Engineer: What is the target, and where does the binder sit?

Analyst: It is an EthD domain-containing protein from a Gammaproteobacteria bacterium. The binder, a nanobody, sits against a beta strand and the neighbouring helices and loops. All structures and outcomes here are computed predictions, not laboratory measurements.

Engineer: The target sequence is: MIRLTVLYNLSEKISEEEFIKWRQETHKNYVESMPGVIHTDFSRITKSWPKDIAPNFRFQTIVDWPDLESFEKAFFNDSAQKKLKDDDEKIGESLYIVSEVLSGQRL

The starting nanobody is: QVQLQESGGGLVQPGGSLRLSCAASGSLSSNAQLGWYRQPPGKQREWVATIISEALIRYADSVKGRFAISRDNAKNTVYLQMNDLKPEDTAVYYCNAYDNGQLSWGQGTQVTVSS

Folding the sequences together gives this model.
């Protein structure tokens, strides 16, 4: 299983409340409709632990695919690339991490 | 561990242009995520631009349309082309690299925009 983890901050042009509302009301259907997506999570990062200091990134999105081919096929299609361009107006500093999930269990 | 060194800073008039370079020594993968940050006088360091991949580049709102980040893998170098410079762009500019789970910073280069 391949996991895309995106850590990010917002553009100065949008508040956290406006972004969360947009993410939950407008963007939700796009993420669920991406080809081959198994699972996705959207989170606000509340603190750095254990020291409880302000984190470098305020938001995290996780998206899972069965394999690397499925991820790349979904990520690099024209629809996904257009959506990433739309995100440029709302998203600022970001870090993209692709990982292979070596073990995991649903409880 | 990669070492980063910025160059190309200097004094420029408002409306002018500069091109900053950040040369990596040591091993830097083609998948490294590269960025530019700046620290204005008396302020905290702020994000300027990041190149995540050739297809995914992001800019801070204050520089969008004026600045362009690029990389040359053959030269192991990232660039920041700065056009239409303003006094508020005055800062020490730092590059960074996130590669193989390691974050590296350059030592910075001074950019001063004044008439």
């Amino acid at each position: 299983m391949i996991r895309l983890t995106v850590l990010y901050n917002l553009s100065e042009k949008i508040s956290e409340e406006e972004f969360i509302k947009w993410r939950q009301e407008t963007h939700k259907n796009y993420v669920e409709s991406m080809p081959g997506v198994i699972h996705t999570d959207f989170s606000r990062i509340t603190k750095s632990w254990p020291k409880d200091i302000a984190p470098n990134f305020r938001f995290q999105t996780i998206v899972d695919w069965p394999d690397l081919e499925s991820f790349e096929k979904a990520f690099f299609n024209d629809s996904a690339q257009k959506k990433l361009k739309d995100d440029d107006e709302k998203i600022g500093e970001s870090l993209y991490i692709v990982s292979e999930v070596l073990s995991g269990q649903r409880l | 561990q990669v070492q980063l060194q910025e160059s190309g800073g200097g004094l420029v008039q408002p409306g002018g242009s500069l091109r900053l370079s950040c040369a990596a020594s040591g091993s830097l993968s083609s998948n490294a995520q590269l960025g530019w940050y700046r620290q204005p006088p008396g302020k905290q360091r702020e994000w300027v631009a990041t190149i995540i991949s050739e297809a995914l580049i992001r800019y801070a709102d204050s520089v969008k349309g004026r600045f362009a980040i690029s990389r040359d893998n053959a030269k192991n170098t990232v660039y920041l082309q700065m056009n239409d410079l303003k006094p508020e762009d005055t800062a020490v500019y730092y590059c960074n690299a996130y590669d193989n789970g390691q974050l590296s910073w350059g030592q910075g280069t001074q950019v001063t925009v004044s008439s």

Numbering runs sequentially along each chain, with no antibody scheme. What touches what?

Analyst: The binder's Q33, I52 and L56 meet the target's Y96, and its Y98 meets L95. Its R58 forms a salt bridge with the target's D88, while framework residues Y37 and W47 lie against the target's E93.

Engineer: Edits are always to the binder. What does Y98→G do in CDR3?

Analyst: It is predicted to be deleterious. The tyrosine rests on the target's L95, whereas glycine makes no lasting contact, probably leaving that greasy side chain uncovered. The binder's Q33 gains a hydrogen bond to the target's S94 backbone but stops leaning on Y96. The starting design remains the running best.

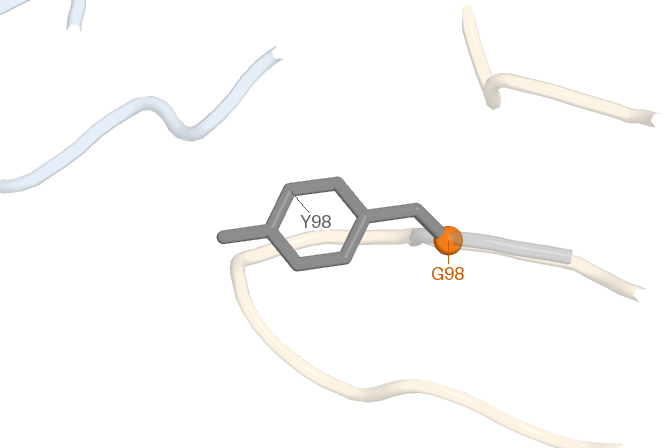
Y98→G with the old binder overlaid on the new pose, the old side chain gray and the new residue orange; target residues, blue in close-ups, are too distant to appear. Throughout, dashed lines are the polar contacts of just the one model drawn; some don't hold up in repeat predictions, and the text doesn't count them.

Engineer: What about S29→E/Q33→N in CDR1, with L103→F in CDR3?

Analyst: The modelled interface improves, and this mutant becomes the running best. The shorter N33 keeps the hydrogen bond to the target's Y96 backbone and adds contact with L95. F103 grazes L95 too, while position 29 has no steady partner before or after. The binder's Y98 also reaches the target's I97. A snugger fit along the strand is plausible, but no single edit can take the credit.

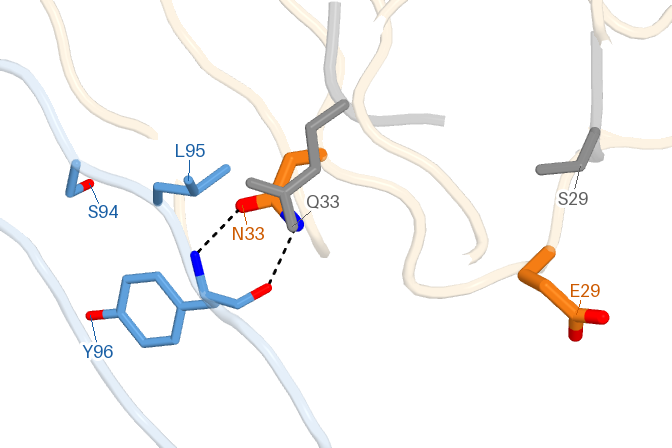
Q33→N and S29→E, with target residues S94, L95 and Y96.

Engineer: And L56→K/Y59→F in CDR2, with Y98→F?

Analyst: This mutant is predicted to bind far more weakly, with no reliable placement on the target. In the running best, L56 lies against the target's F75, L84 and Y96, an awkward setting for a charge. I suspect the lysine, since the other edits only remove hydroxyls, but it is not isolated.

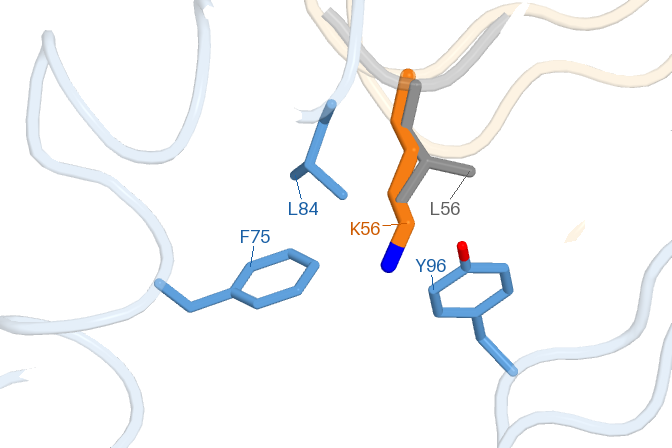
L56→K overlaid on the earlier design's pose, with target residues F75, L84 and Y96.

Engineer: How does S53→F in CDR2 fare?

Analyst: It is predicted to be beneficial, and joins the running best. Serine only brushes the target's F76 and Q81, whereas phenylalanine nestles among L4, F75, F76, Y96 and V98. The binder's A55 now meets F76 as well, though L56 loses F75. The ring appears to fill a hydrophobic pocket between helix and sheet.

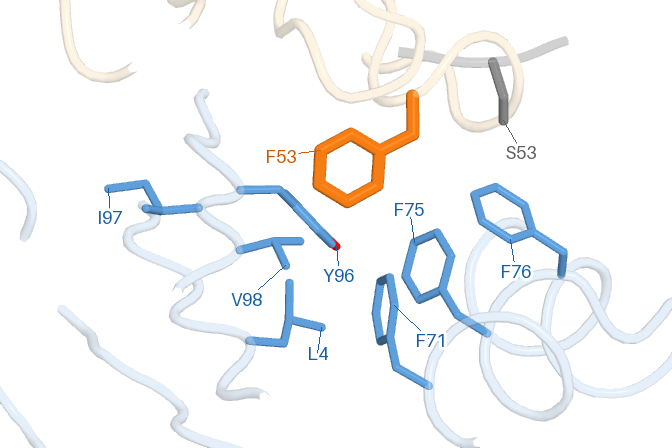
S53→F with the old binder overlaid on the new pose, among target residues including L4, F75, F76, Y96 and V98.

Engineer: What happens with R58→Q, also in CDR2?

Analyst: The modelled interface deteriorates sharply. Arginine makes a salt bridge with the target's D88 and a hydrogen bond to the L84 backbone. Glutamine hydrogen-bonds to D88 and S94, but neutral bonds seem a poor substitute for the charge pair. The binder's K64 also loses its bond to the D88 backbone and ends up near the target's like-charged K13.

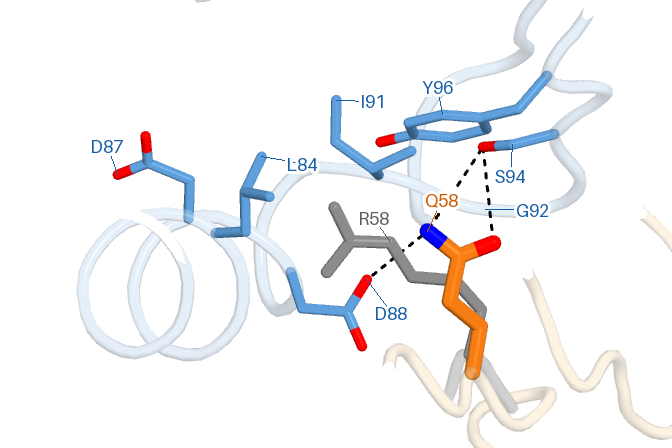
R58→Q, with target residues including L84, D88 and S94.

Engineer: Take F53→R/A55→S/F103→G.

Analyst: The prediction is strongly deleterious, and the binder's position becomes uncertain. The edits put a charge in place of the pocket-filling ring, add a hydroxyl beside the target's F76, and remove a side chain touching L95. Each could cost hydrophobic contact, and their shares cannot be separated.

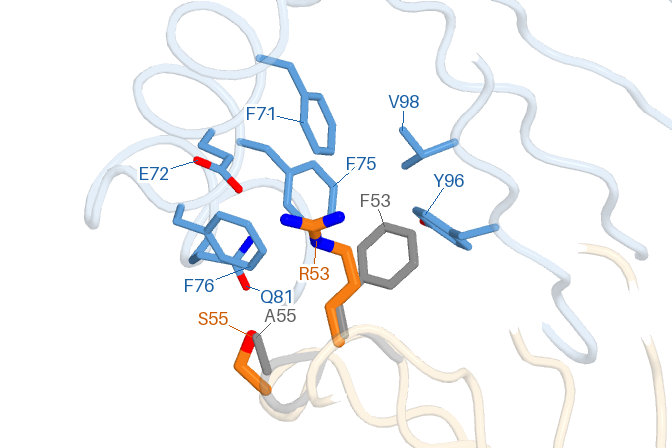
F53→R and A55→S overlaid on the earlier design's pose, with target residues including F75, F76, Y96 and V98.

Engineer: What does R58→L give?

Analyst: Much weaker predicted binding, without a trustworthy pose. Leucine can supply neither the salt bridge to the target's D88 nor the side-chain hydrogen bond to L84's backbone. Taken with glutamine, this suggests that the position needs arginine's charge and reach.

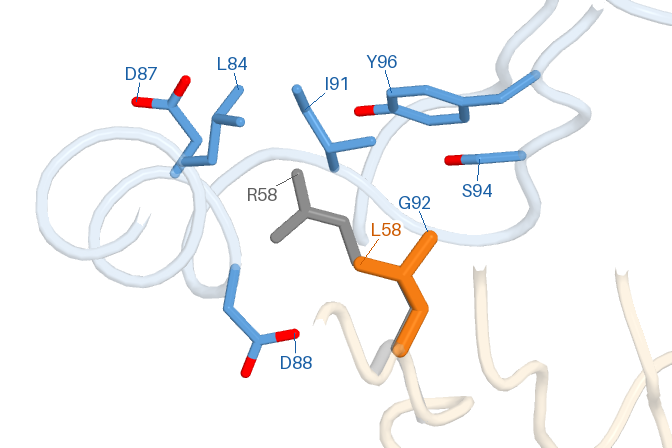
R58→L overlaid on the earlier design's pose, with target residues including L84, D87 and D88.

Engineer: And A55→V/Y59→F/F103→V?

Analyst: Together they are predicted to be neutral, so the running best stands. Valine at 55 touches the target's F76 as alanine does, and position 59 skims D88 with or without its hydroxyl. V103 gives up contact with L95. These positions look tolerant, although opposing effects could cancel.

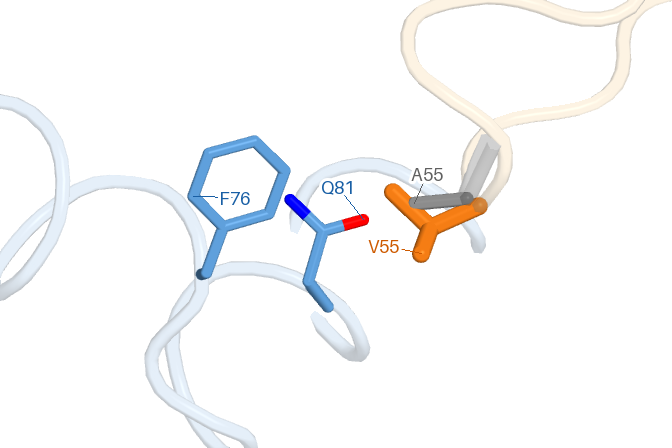
A55→V, with target residues F76 and Q81.

Engineer: What about F103→L alone?

Analyst: The modelled interface scores about the same, and F103 stays. Restoring leucine loses the contact with the target's L95 at no evident cost. That hints that the earlier triple edit owes its gain to another position, most plausibly N33.

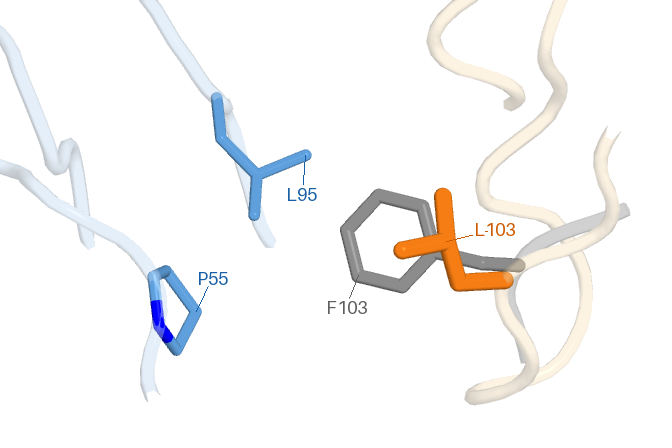
F103→L, with target residues P55 and L95.

Engineer: How about L56→Q?

Analyst: This one is predicted to bind more weakly. Leucine touches both L84 and Y96 on the target, but glutamine keeps only L84. The binder's F53 also loses the target's L4. A polar amide probably makes a poorer neighbour for this hydrophobic cluster.

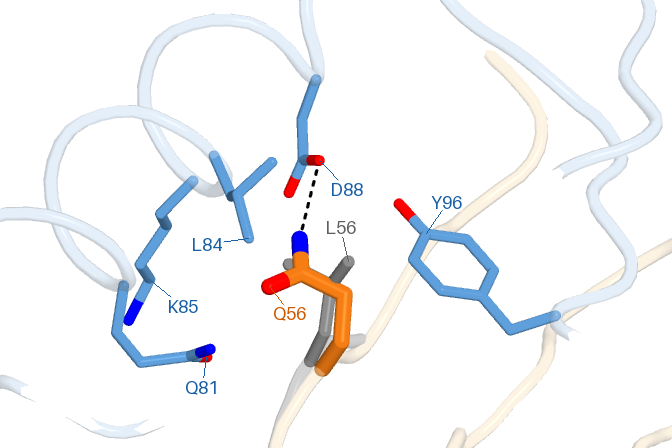
L56→Q, with target residues including L84 and Y96.

Engineer: What does F53→Y change?

Analyst: The modelled interface deteriorates. Of phenylalanine's partners in the target pocket, tyrosine retains only F76, and the binder's A55 loses its own contact there. The pocket seems to lack either room or a bonding partner for the added hydroxyl.

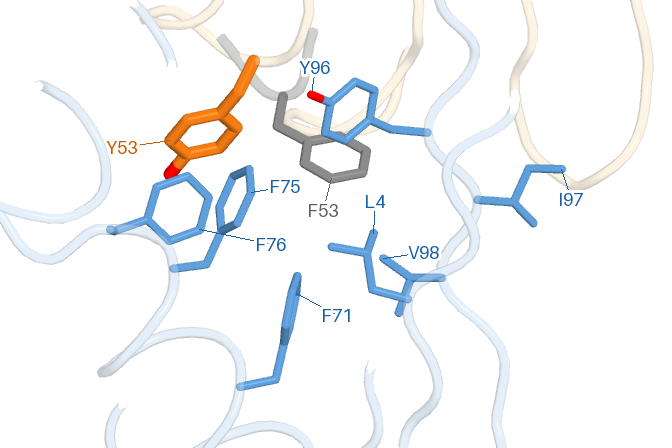
F53→Y, with target residues including L4, F75, F76, Y96 and V98.

Engineer: Consider N33→D/F53→L/L56→V.

Analyst: Predicted binding is far weaker, and no dependable arrangement emerges. Aspartate replaces the amide that bonds to the target's Y96 backbone, while the other edits shrink side chains that flank Y96. Lost bonding and poorer filling are both plausible causes.

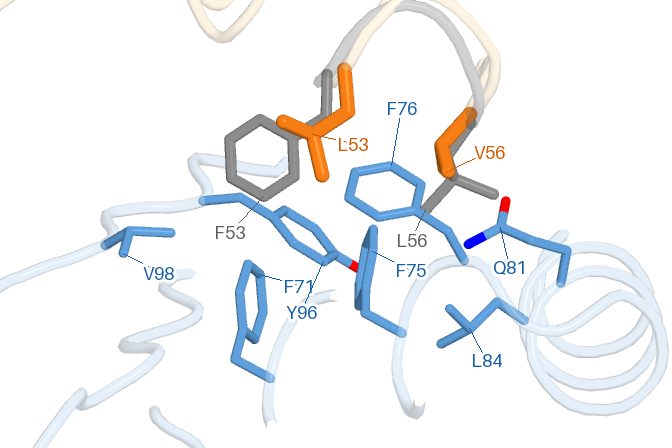
F53→L and L56→V overlaid on the earlier design's pose, with target residues including F75, F76, L84 and Y96.

Engineer: And F53→K by itself?

Analyst: It is predicted to be strongly deleterious. Lysine touches the target's F76 but loses L4, F75, Y96 and V98. A new contact between the binder's A55 and the target's Q81 does not compensate. Burying a charge is costly, which probably keeps lysine out of the pocket.

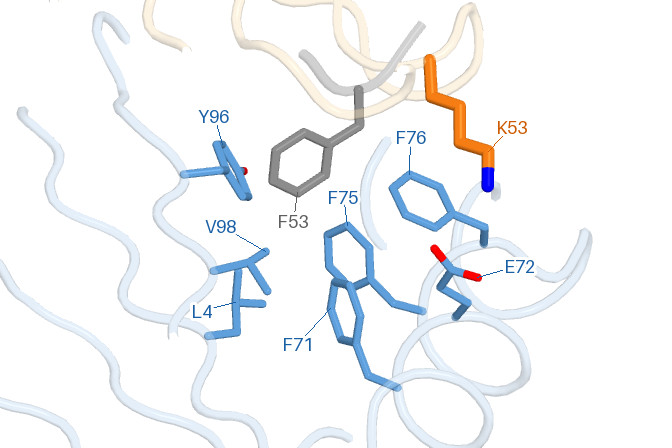
F53→K, with target residues including L4, F75, F76, Y96 and V98.

Engineer: What comes of N33→V?

Analyst: The modelled interface deteriorates badly. Valine still lies against the target's L95 and Y96, but its side chain cannot hydrogen-bond to the Y96 backbone. The binder's F53 loses L4 and its A55 loses F76, so the asparagine may also help seat CDR2.

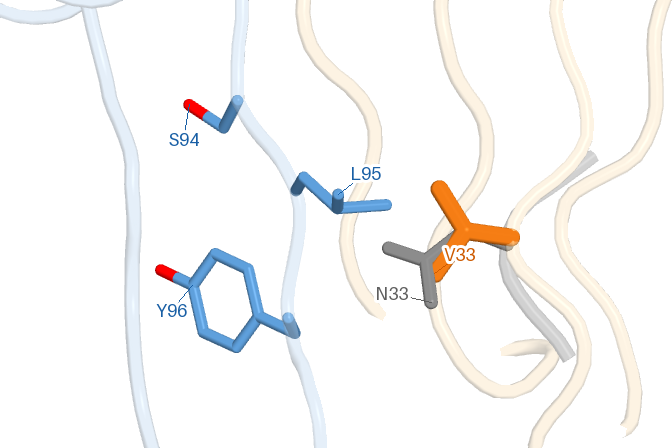
N33→V, with target residues S94, L95 and Y96.

Engineer: How does Y98→W compare?

Analyst: It is neutral in the prediction, and the running best keeps tyrosine. Tryptophan covers the same target residues, L95 and I97. Either ring appears sufficient, with no evident reward for extra bulk.

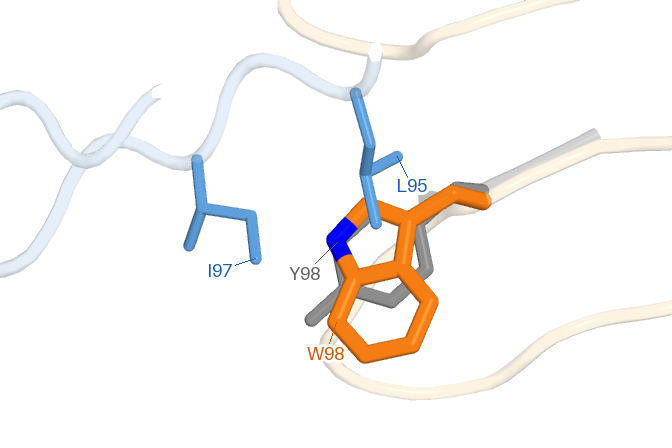
Y98→W, with target residues L95 and I97.

Engineer: What about N33→R/L56→I/Y59→F?

Analyst: This mutant is predicted to bind much more weakly. R33 gains a salt bridge with the target's E93 and bonds to the S94 backbone, but loses Y96. I56 keeps leucine's contacts and adds F75, while F59 still skims D88. Elsewhere, the binder's F53, A55 and F103 lose L4, F76 and L95 respectively. The long arginine may unsettle the fit, though it is not isolated. A new salt bridge is no guarantee of improvement.

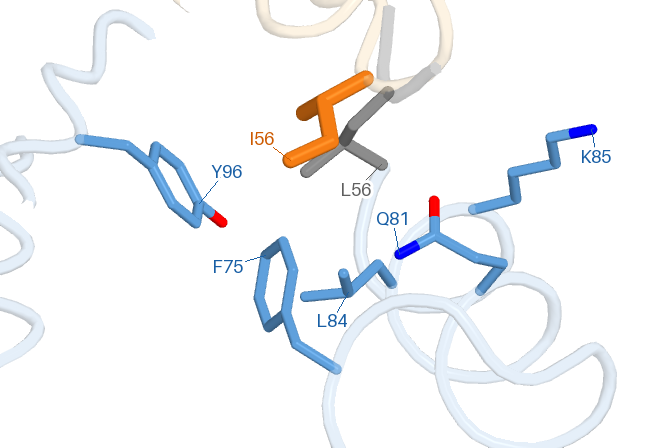
L56→I, with target residues including F75, L84 and Y96.

Engineer: And N33→Q/A55→V/F103→L?

Analyst: The combination is predicted to be deleterious. Q33 bonds to the target's S94 and Y96 backbones but no longer nestles against Y96, and the binder's F53 loses L4. V55 keeps F76, while L103 lets go of L95. Those two edits appear in neutral mutants, so glutamine's extra length is the likeliest cause.

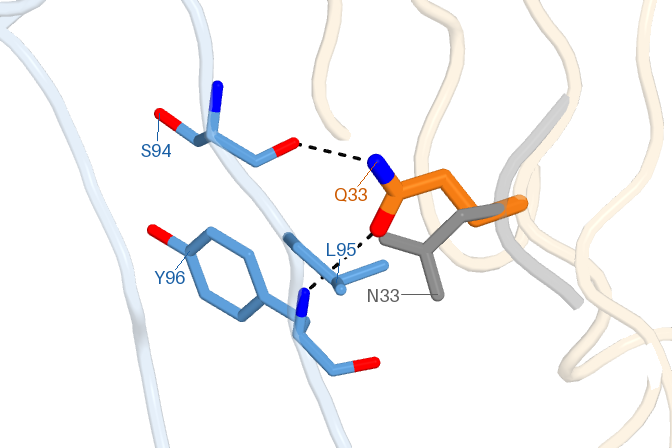
N33→Q, with target residues S94, L95 and Y96.

Engineer: What does N33→K/Y59→F/Y98→V do?

Analyst: The modelled interface deteriorates severely, leaving no credible pose. A long, charged chain replaces the amide at the target's Y96 backbone, and a small side chain replaces the ring over L95 and I97. Either could be responsible, while Y59→F is less suspect given its place in a neutral mutant.

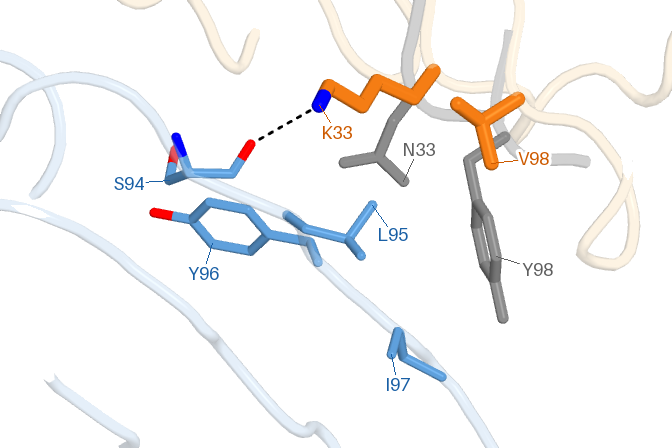
N33→K and Y98→V, with target residues S94, L95, Y96 and I97.

Engineer: Which design is best overall?

Analyst: The one carrying S29→E/Q33→N/S53→F/L103→F. It is predicted to bind far more tightly than the start, with a confidently modelled interface.

Its sequence is: QVQLQESGGGLVQPGGSLRLSCAASGSLESNANLGWYRQPPGKQREWVATIIFEALIRYADSVKGRFAISRDNAKNTVYLQMNDLKPEDTAVYYCNAYDNGQFSWGQGTQVTVSS

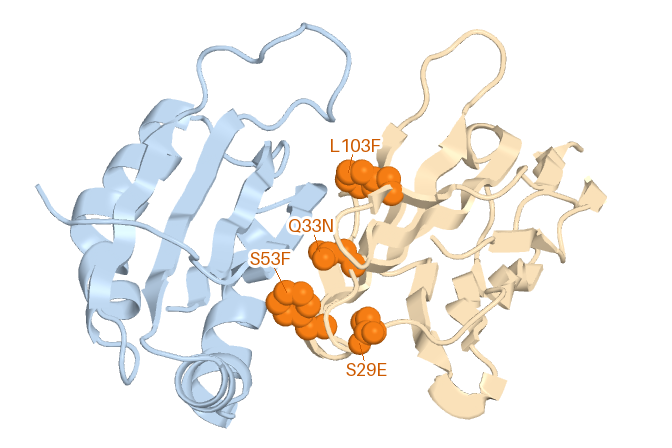
The final complex, with the target pale blue, the binder pale orange and side chains that differ from the start as orange spheres.

Engineer: So what does this target want from a binder?

Analyst: The predictions favor phenylalanine at binder position 53, filling the target pocket of L4, F75, F76, Y96 and V98, with a hydrophobic side chain such as leucine at 56 against L84 and Y96. They favor a short neutral amide, asparagine, at 33 for the target's Y96 backbone, and arginine at 58 for D88. At binder position 98, tyrosine or tryptophan covers the target's L95 and I97.

Binder positions 55, 59 and 103 look more forgiving, and E29 has no clear role. The framework contacts around the target's E93 persist but are not probed. The predictions argue against a hydroxyl or charge in the pocket, a polar side chain at 56, losing the arginine at 58, stripping the side chain from 98, and hydrophobic or probably longer replacements at 33.